# A nanobody against Streptomyces ribosomal protein L7/L12

The starting design is a 113-residue nanobody modelled against the 50S ribosomal protein L7/L12 from Streptomyces.

Target sequence: MTVEYLIAICDDIPHDVLLIAPGPDPLAVAQAVRRLSGLSLWRSKLLVDQAPVVILECIPEDAATLAATALREAGAKAEVRQQPQ

Starting nanobody: QVQLVESGGGLVQPGRSLRLSCAASGYTVNINSWAWYRQAPGKQRELVASISLIGYPRYADSVKGRFTISRDNGKNTVYLQMNSLKPEDTAVYYCNVRSAGYWGQGTQVTVSS

Predicted structure:
């Protein structure tokens, strides 16, 4: 069953991925941030060191959930939040 | 200390195209998402398009299919390709780095016969 007339599909509500705390292995978290964001390892480590910090913003919920899971698997505390407004 | 500078605005006839650019200068370690907003006289500022660090775009319904947002992370620059321009697109266009709250000065786009 295909519904092709829905060209004007509403966009997903944008979500942000927050790194709350890097946990016991900040380098492992930085490597996860590098894979998720495409930033260099150096830039990823600088970002991790700023926790609590937004790692990714304005992305679909499913992408945000996967990103938060990857951060938690690296030992971090992470959250997914809907964008305000 | 980040400064955002928009360029590429101008006066064009309906149906024509413009490409806006916004470049960030200063110490810009990690720009995350970019957005373009616009404000016509007497109206509220509205979101036109946004693009995430990893390339997910969003568009206002009024511009879908006509406008394309893109970014060049190596140059800390965001672009807005505006095709099939209409008089209703007339506004000052602003770029914005959402999480840091930085805004540019704006660039005027006027679409008029």
């Amino acid at each position: 069953m295909t519904v092709e007339y829905l060209i004007a599909i509403c966009d997903d509500i944008p979500h942000d991925v927050l790194l709350i705390a890097p946990g016991p292995d900040p380098l492992a978290v930085a490597q996860a941030v590098r894979r998720l964001s495409g930033l260099s390892l150096w830039r990823s480590k600088l970002l991790v060191d700023q926790a609590p910090v937004v790692i990714l913003e304005c992305i679909p919920e499913d992408a945000a959930t996967l990103a938060a899971t990857a951060l938690r698997e690296a030992g971090a505390k992470a959250e997914v939040r809907q964008q305000p407004q | 200390q980040v400064q955002l500078v928009e360029s590429g605005g101008g006066l064009v006839q309906p149906g024509r195209s413009l490409r806006l650019s916004c470049a960030a200068s200063g110490y810009t370690v990690n720009i995350n998402s970019w957005a373009w907003y616009r404000q016509a006289p007497g109206k509220q500022r509205e979101l036109v398009a946004s693009i995430s660090l990893i390339g997910y775009p969003r568009y206002a319904d009024s511009v879908k299919g006509r406008f394309t947002i893109s970014r060049d992370n190596g140059k800390n620059t965001v672009y807005l390709q505006m095709n099939s321009l209409k008089p209703e697109d007339t506004a000052v266009y602003y770029c914005n780095v959402r999480s840091a709250g930085y805004w540019g000065q704006g660039t005027q786009v006027t679409v008029s016969s």

In CDR1, N32 hydrogen-bonds to the backbone of target I55 and E57, and S33 also bonds to target E57. CDR2 lays I54 and Y56 on a largely hydrophobic patch around target I59. R98 in CDR3 forms salt bridges with target D16 and E57, while framework K64 pairs with target D11.

Every structure and change in binding here is computed, not measured. Numbering is sequential along each chain, rather than by an antibody scheme, and residues are the nanobody's unless marked as the target's. Each mutant is made from, and compared with, the incumbent: the best design so far.

## CDR2 and neighbouring CDR1

Is L53R with P57M predicted to improve on the starting design?

Result: Yes, an improvement, and this mutant becomes the incumbent. L53 rested on target L56; R53 reaches target S37 and L39 and hydrogen-bonds to the backbone of target I55. Position 57, previously without a lasting contact, now meets target I7 and forms backbone hydrogen bonds with target A8 and C10. Nearby, R58 gains a salt bridge with target D12. Replacing proline frees a backbone NH, which plausibly allows the new pairing, though neither mutation is tested alone.

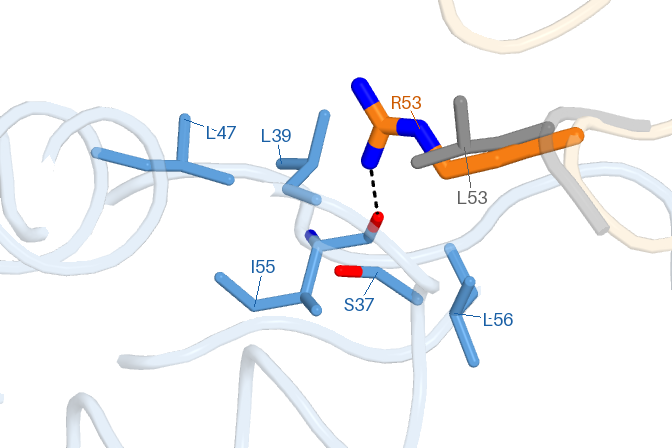
L53R beside target S37, L39, I55 and L56, with the old side chain gray, the new one orange and target residues blue. Here and below, any dashes link polar atoms that lie close in one sampled model; the description keeps to bonds found in a majority of the models.

Are I54V, G55N and Y56I together expected to hold the target more firmly?

Result: No, far less firmly, with no reliable pose. In the incumbent, I54 nestles against target Y5, S37, L56 and I59, G55 skims target residues 6–8, and Y56 covers target C10, I59, P60 and A63. Shrinking two hydrophobic side chains while enlarging the glycine between them may spoil the fit.

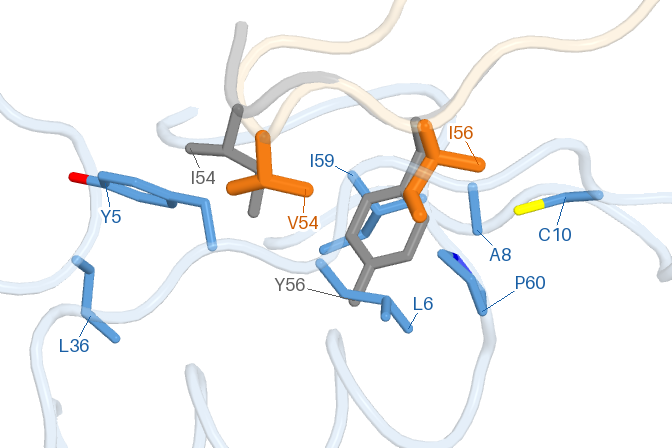
I54V and Y56I overlaid on the incumbent's pose, near target Y5, C10, I59 and P60.

Is N32R with S33A predicted to enhance affinity, reduce it or leave it unchanged?

Result: Affinity-reducing. R32 trades asparagine's hydrogen bonds to the target backbone for a salt bridge with target E57. A33 keeps its backbone bond to that glutamate but lacks serine's hydroxyl bond. Salt bridges to target D12 and D16 also disappear, so the losses seem to outweigh the gain.

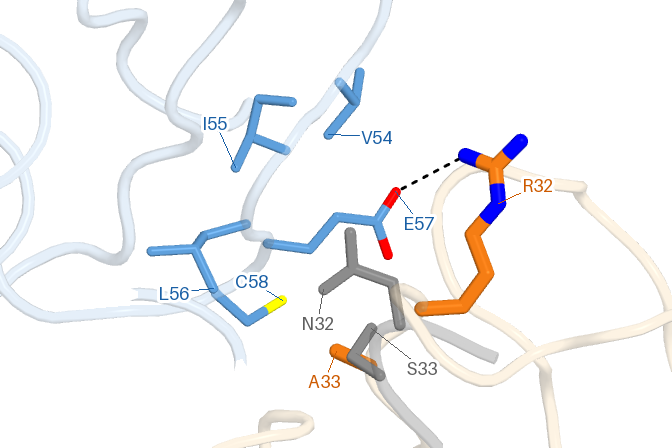
N32R and S33A beside target I55, E57 and C58.

Does T28G with I54L improve on the incumbent in the model?

Result: No, a large step backward, leaving no dependable pose. T28 has no lasting target contact, whereas I54 sits against target L56 and I59. Leucine is similarly hydrophobic but branches differently, so shape may matter, although this pair cannot separate the two mutations.

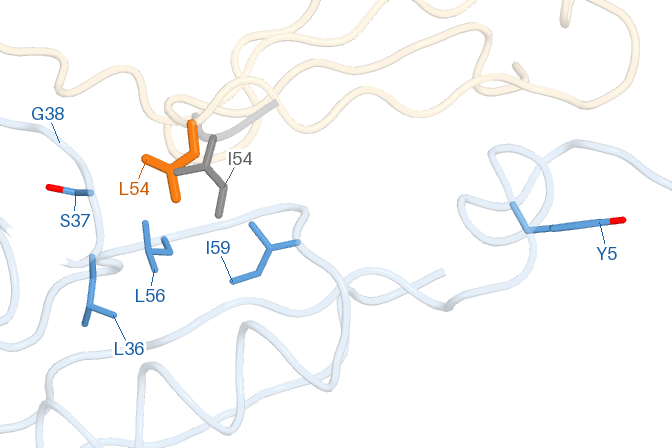
I54L among target Y5, S37, L56 and I59.

Does I54S alone give firmer predicted binding?

Result: No, far weaker, and the nanobody cannot be placed with confidence. Small, polar serine probably cannot cover the surface that isoleucine buries on target Y5, L56 and I59.

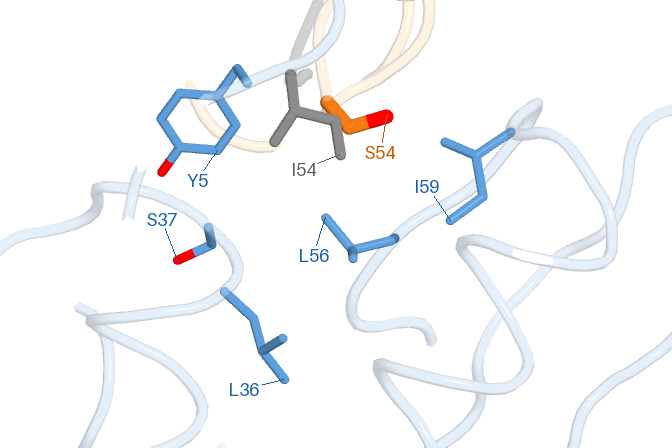
I54S overlaid on the incumbent's pose, near target Y5, L56 and I59.

## Around the target's E57 strand

How should N30D be categorised for predicted affinity?

Result: Strongly affinity-reducing, with no convincing pose. N30 in CDR1 only grazes target L39 and L47, and those contacts do not explain so large a loss.

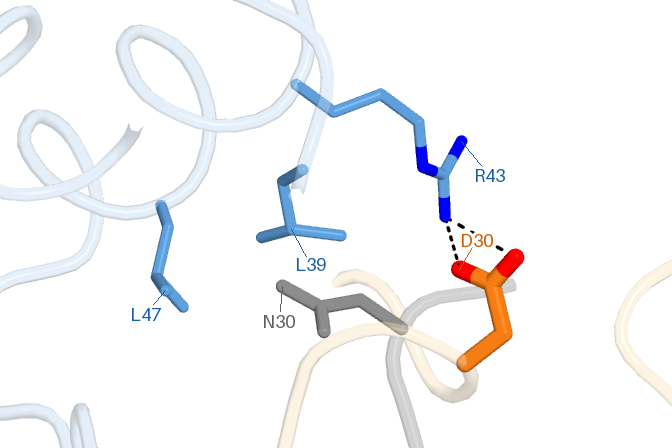
N30D near target L39, R43 and L47.

Are N32H, R98H and S99T together a predicted improvement?

Result: No, a step backward. H32 and T99 each hydrogen-bond to target E57, but N32's bonds to the target backbone are gone. H98 only brushes target C58 and Q83, giving up arginine's salt bridges with target D16 and E57. Histidine is mostly uncharged, so this mutant may leave the acidic patch without a positive partner.

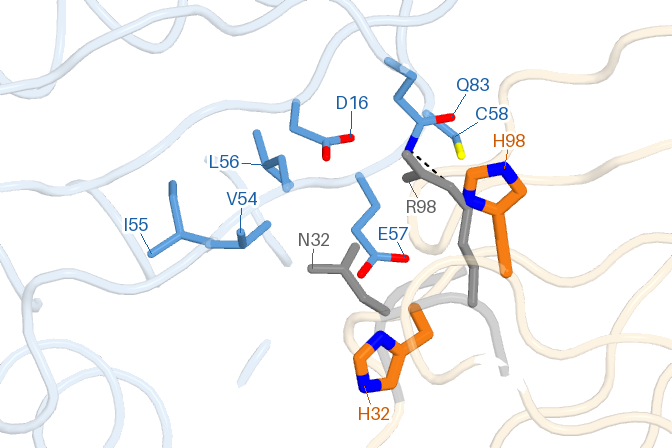
N32H and R98H near target D16, E57, C58 and Q83.

Is S52Y expected to leave the target more firmly bound?

Result: No, much less firmly, and no trustworthy pose emerges. S52 in CDR2 lightly touches target E57, C58 and I59, where a tyrosine ring probably lacks room.

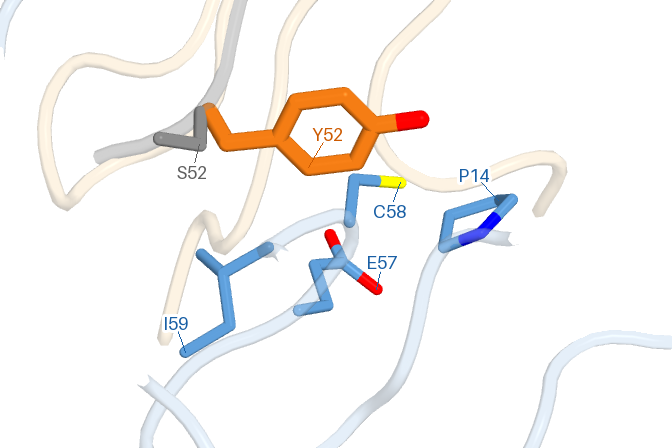
S52Y overlaid on the incumbent's pose, beside target E57, C58 and I59.

What is the predicted effect on affinity of combining N30D, N32R and R98G?

Result: Affinity-enhancing, and all three are carried forward. D30 rests on target L39 and gains a salt bridge with target R43. R32 exchanges asparagine's bonds to the target backbone for a salt bridge with target E57, while G98 surrenders the bridges to target D16 and E57.

N30D fared badly alone, as did N32R with S33A, so context matters. Removing R98 may let R32 take over the glutamate and settle CDR1 differently, but the credit belongs to the combination.

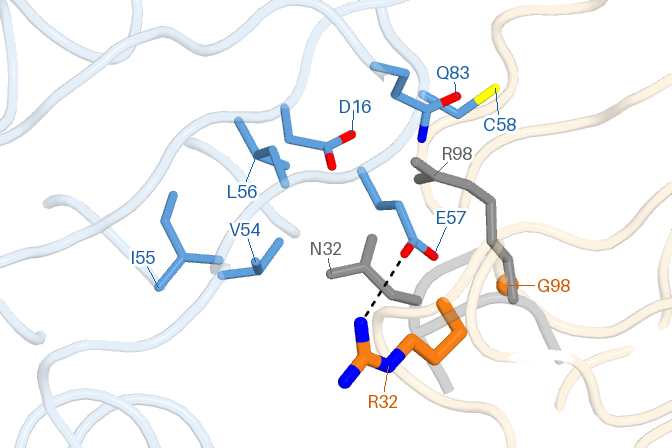
N32R and R98G around target D16, I55, E57 and Q83.

On this new incumbent, is S52Y predicted to be an improvement?

Result: No, again a large step backward with no reliable pose. S52 still grazes target E57, C58 and I59. The same loss in two backgrounds supports the inference that space is tight.

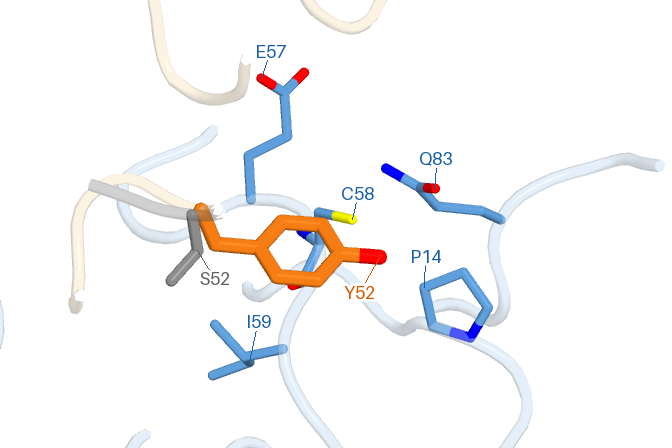
S52Y overlaid on the incumbent's pose, near target P14, E57, C58 and Q83.

## Around target C10 and C58

Do I31F, R53D and M57Y together tighten modelled binding?

Result: No, they loosen it greatly, and the pose becomes uncertain. In the incumbent, I31 lies against target L39 and I55, R53 against target L39, and M57 along the backbone of target A8 and C10. Two bulky rings or the charge reversal could each be responsible.

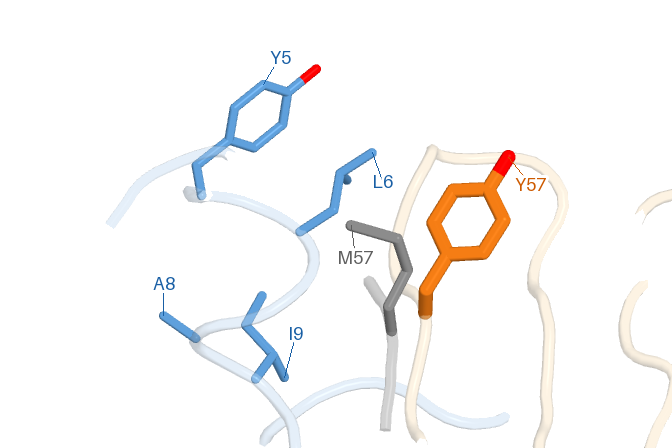
M57Y beside target Y5, L6, A8 and I9.

Is G98V predicted to be affinity-enhancing, affinity-reducing or neutral?

Result: Strongly affinity-reducing. Glycine scarcely reaches target E57, while valine presses on target C58. However, Y56 and R58 lose contact with target C10, and R58 loses its salt bridge with target D12. The added CDR3 contact may shift CDR2 out of place.

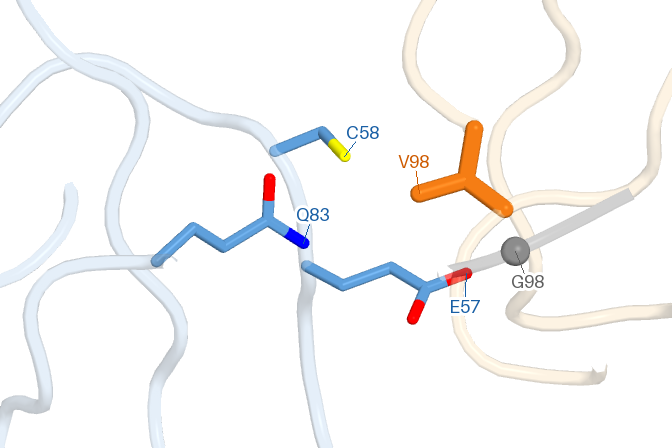
G98V near target E57, C58 and Q83.

Is Y56R with R58P expected to improve on the incumbent?

Result: No, a large step backward, without a credible pose. Y56 covers target A8, C10, I59, P60 and A63. R58 hydrogen-bonds to the backbone of target D12 and C58, besides making its salt bridge. Arginine at 56 probably suits the hydrophobic patch poorly, and proline at 58 can supply none of those polar bonds.

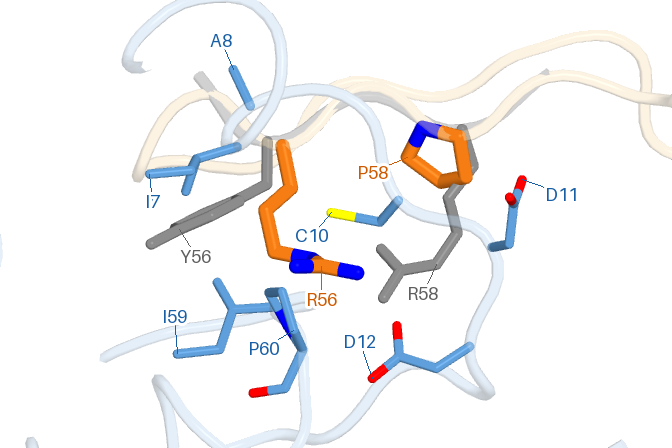
Y56R and R58P overlaid on the incumbent's pose, near target C10, D12, I59 and P60.

Do S33T, Y56E and R58L together hold the target more firmly in the model?

Result: No, far less firmly, and no clear pose is found. Threonine adds bulk where S33 bonds to target E57, glutamate brings charge to Y56's hydrophobic patch, and leucine cannot replace R58's salt bridge with target D12. Any of these could contribute.

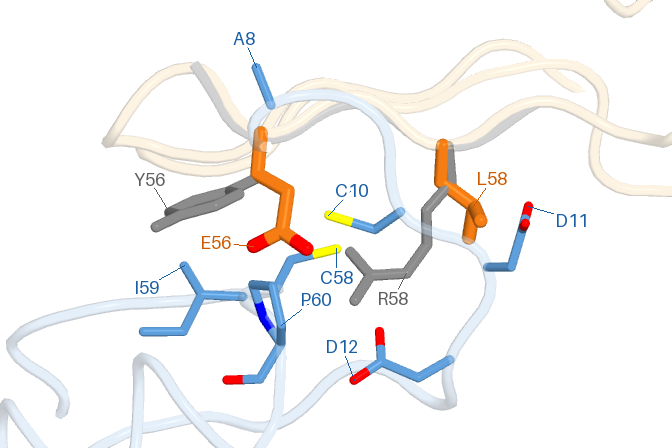
Y56E and R58L overlaid on the incumbent's pose, near target C10, D12, C58 and I59.

## The edges of CDR1

How does T28G alone rate for predicted affinity?

Result: Affinity-enhancing, and it is kept. Threonine made no lasting contact and glycine merely brushes target R43, so direct contacts explain little; added loop flexibility may help. This also points to I54L as the likelier cause of the earlier paired loss, although the background differs.

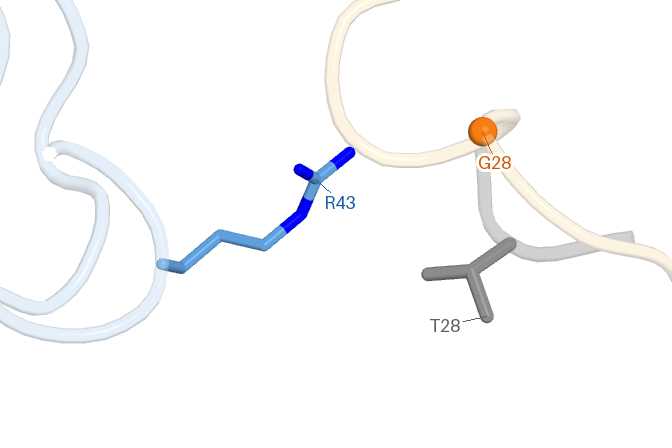
T28G near target R43, with the previous nanobody overlaid on the new pose.

Is W34M predicted to improve on the incumbent?

Result: Yes, an improvement, and it is kept. Neither side chain makes lasting contact with the target, but Y27 now rests against target Q50. The effect is probably indirect, perhaps through repacking beneath CDR1.

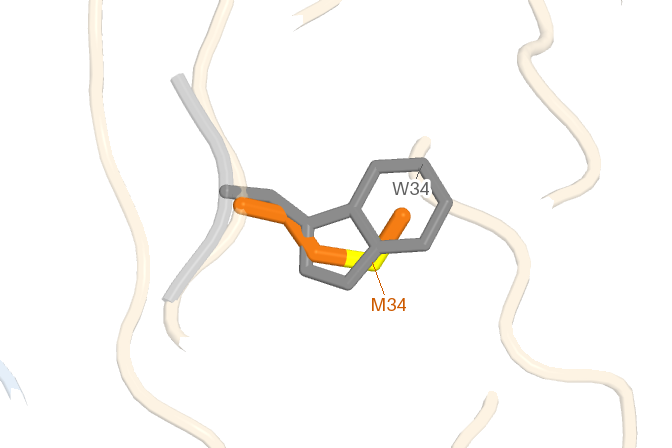
W34M, with no target residue close enough to be drawn.

## What this target wants from a binder

The best design carries T28G, N30D, N32R, W34M, L53R, P57M and R98G. It is predicted to bind far better than the start, with a confidently modelled interface.

Final nanobody: QVQLVESGGGLVQPGRSLRLSCAASGYGVDIRSMAWYRQAPGKQRELVASISRIGYMRYADSVKGRFTISRDNGKNTVYLQMNSLKPEDTAVYYCNVGSAGYWGQGTQVTVSS

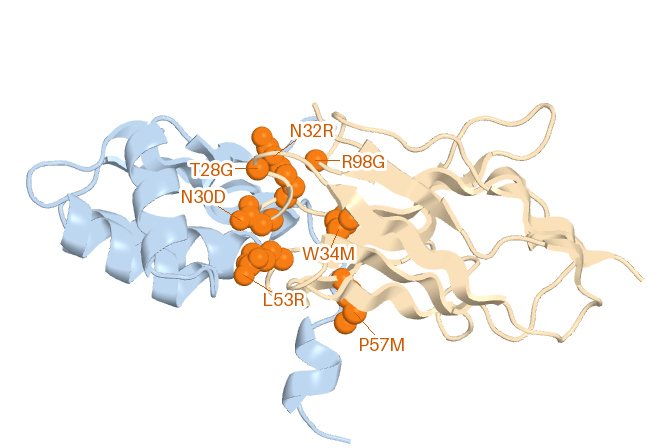
The final complex, with the target pale blue, the nanobody pale orange and side chains that differ from the start as orange spheres.

The predictions favor a hydrophobic centre in CDR2: isoleucine at 54 against target L56 and I59, and tyrosine at 56 over target C10, I59, P60 and A63. Beside it, they favor a residue at 57, here methionine, whose backbone can pair with target A8 and C10. I31 and R53 cover target L39.

Around that centre, they favor complementary charges: D30 with target R43, R32 with target E57, R58 with target D12 and K64 with target D11. The first two are favored only as introduced together with glycine at 98. S33 and Y27 add hydrogen bonds to target E57 and Q50, respectively.

The predictions argue against a bulky ring at 52, replacing isoleucine at 54, and valine in place of G98. Every mutant altering Y56 or R58 also fares much worse, though always with other mutations present. Light contact, as at 52 and 98, need not mean there is room for a larger side chain.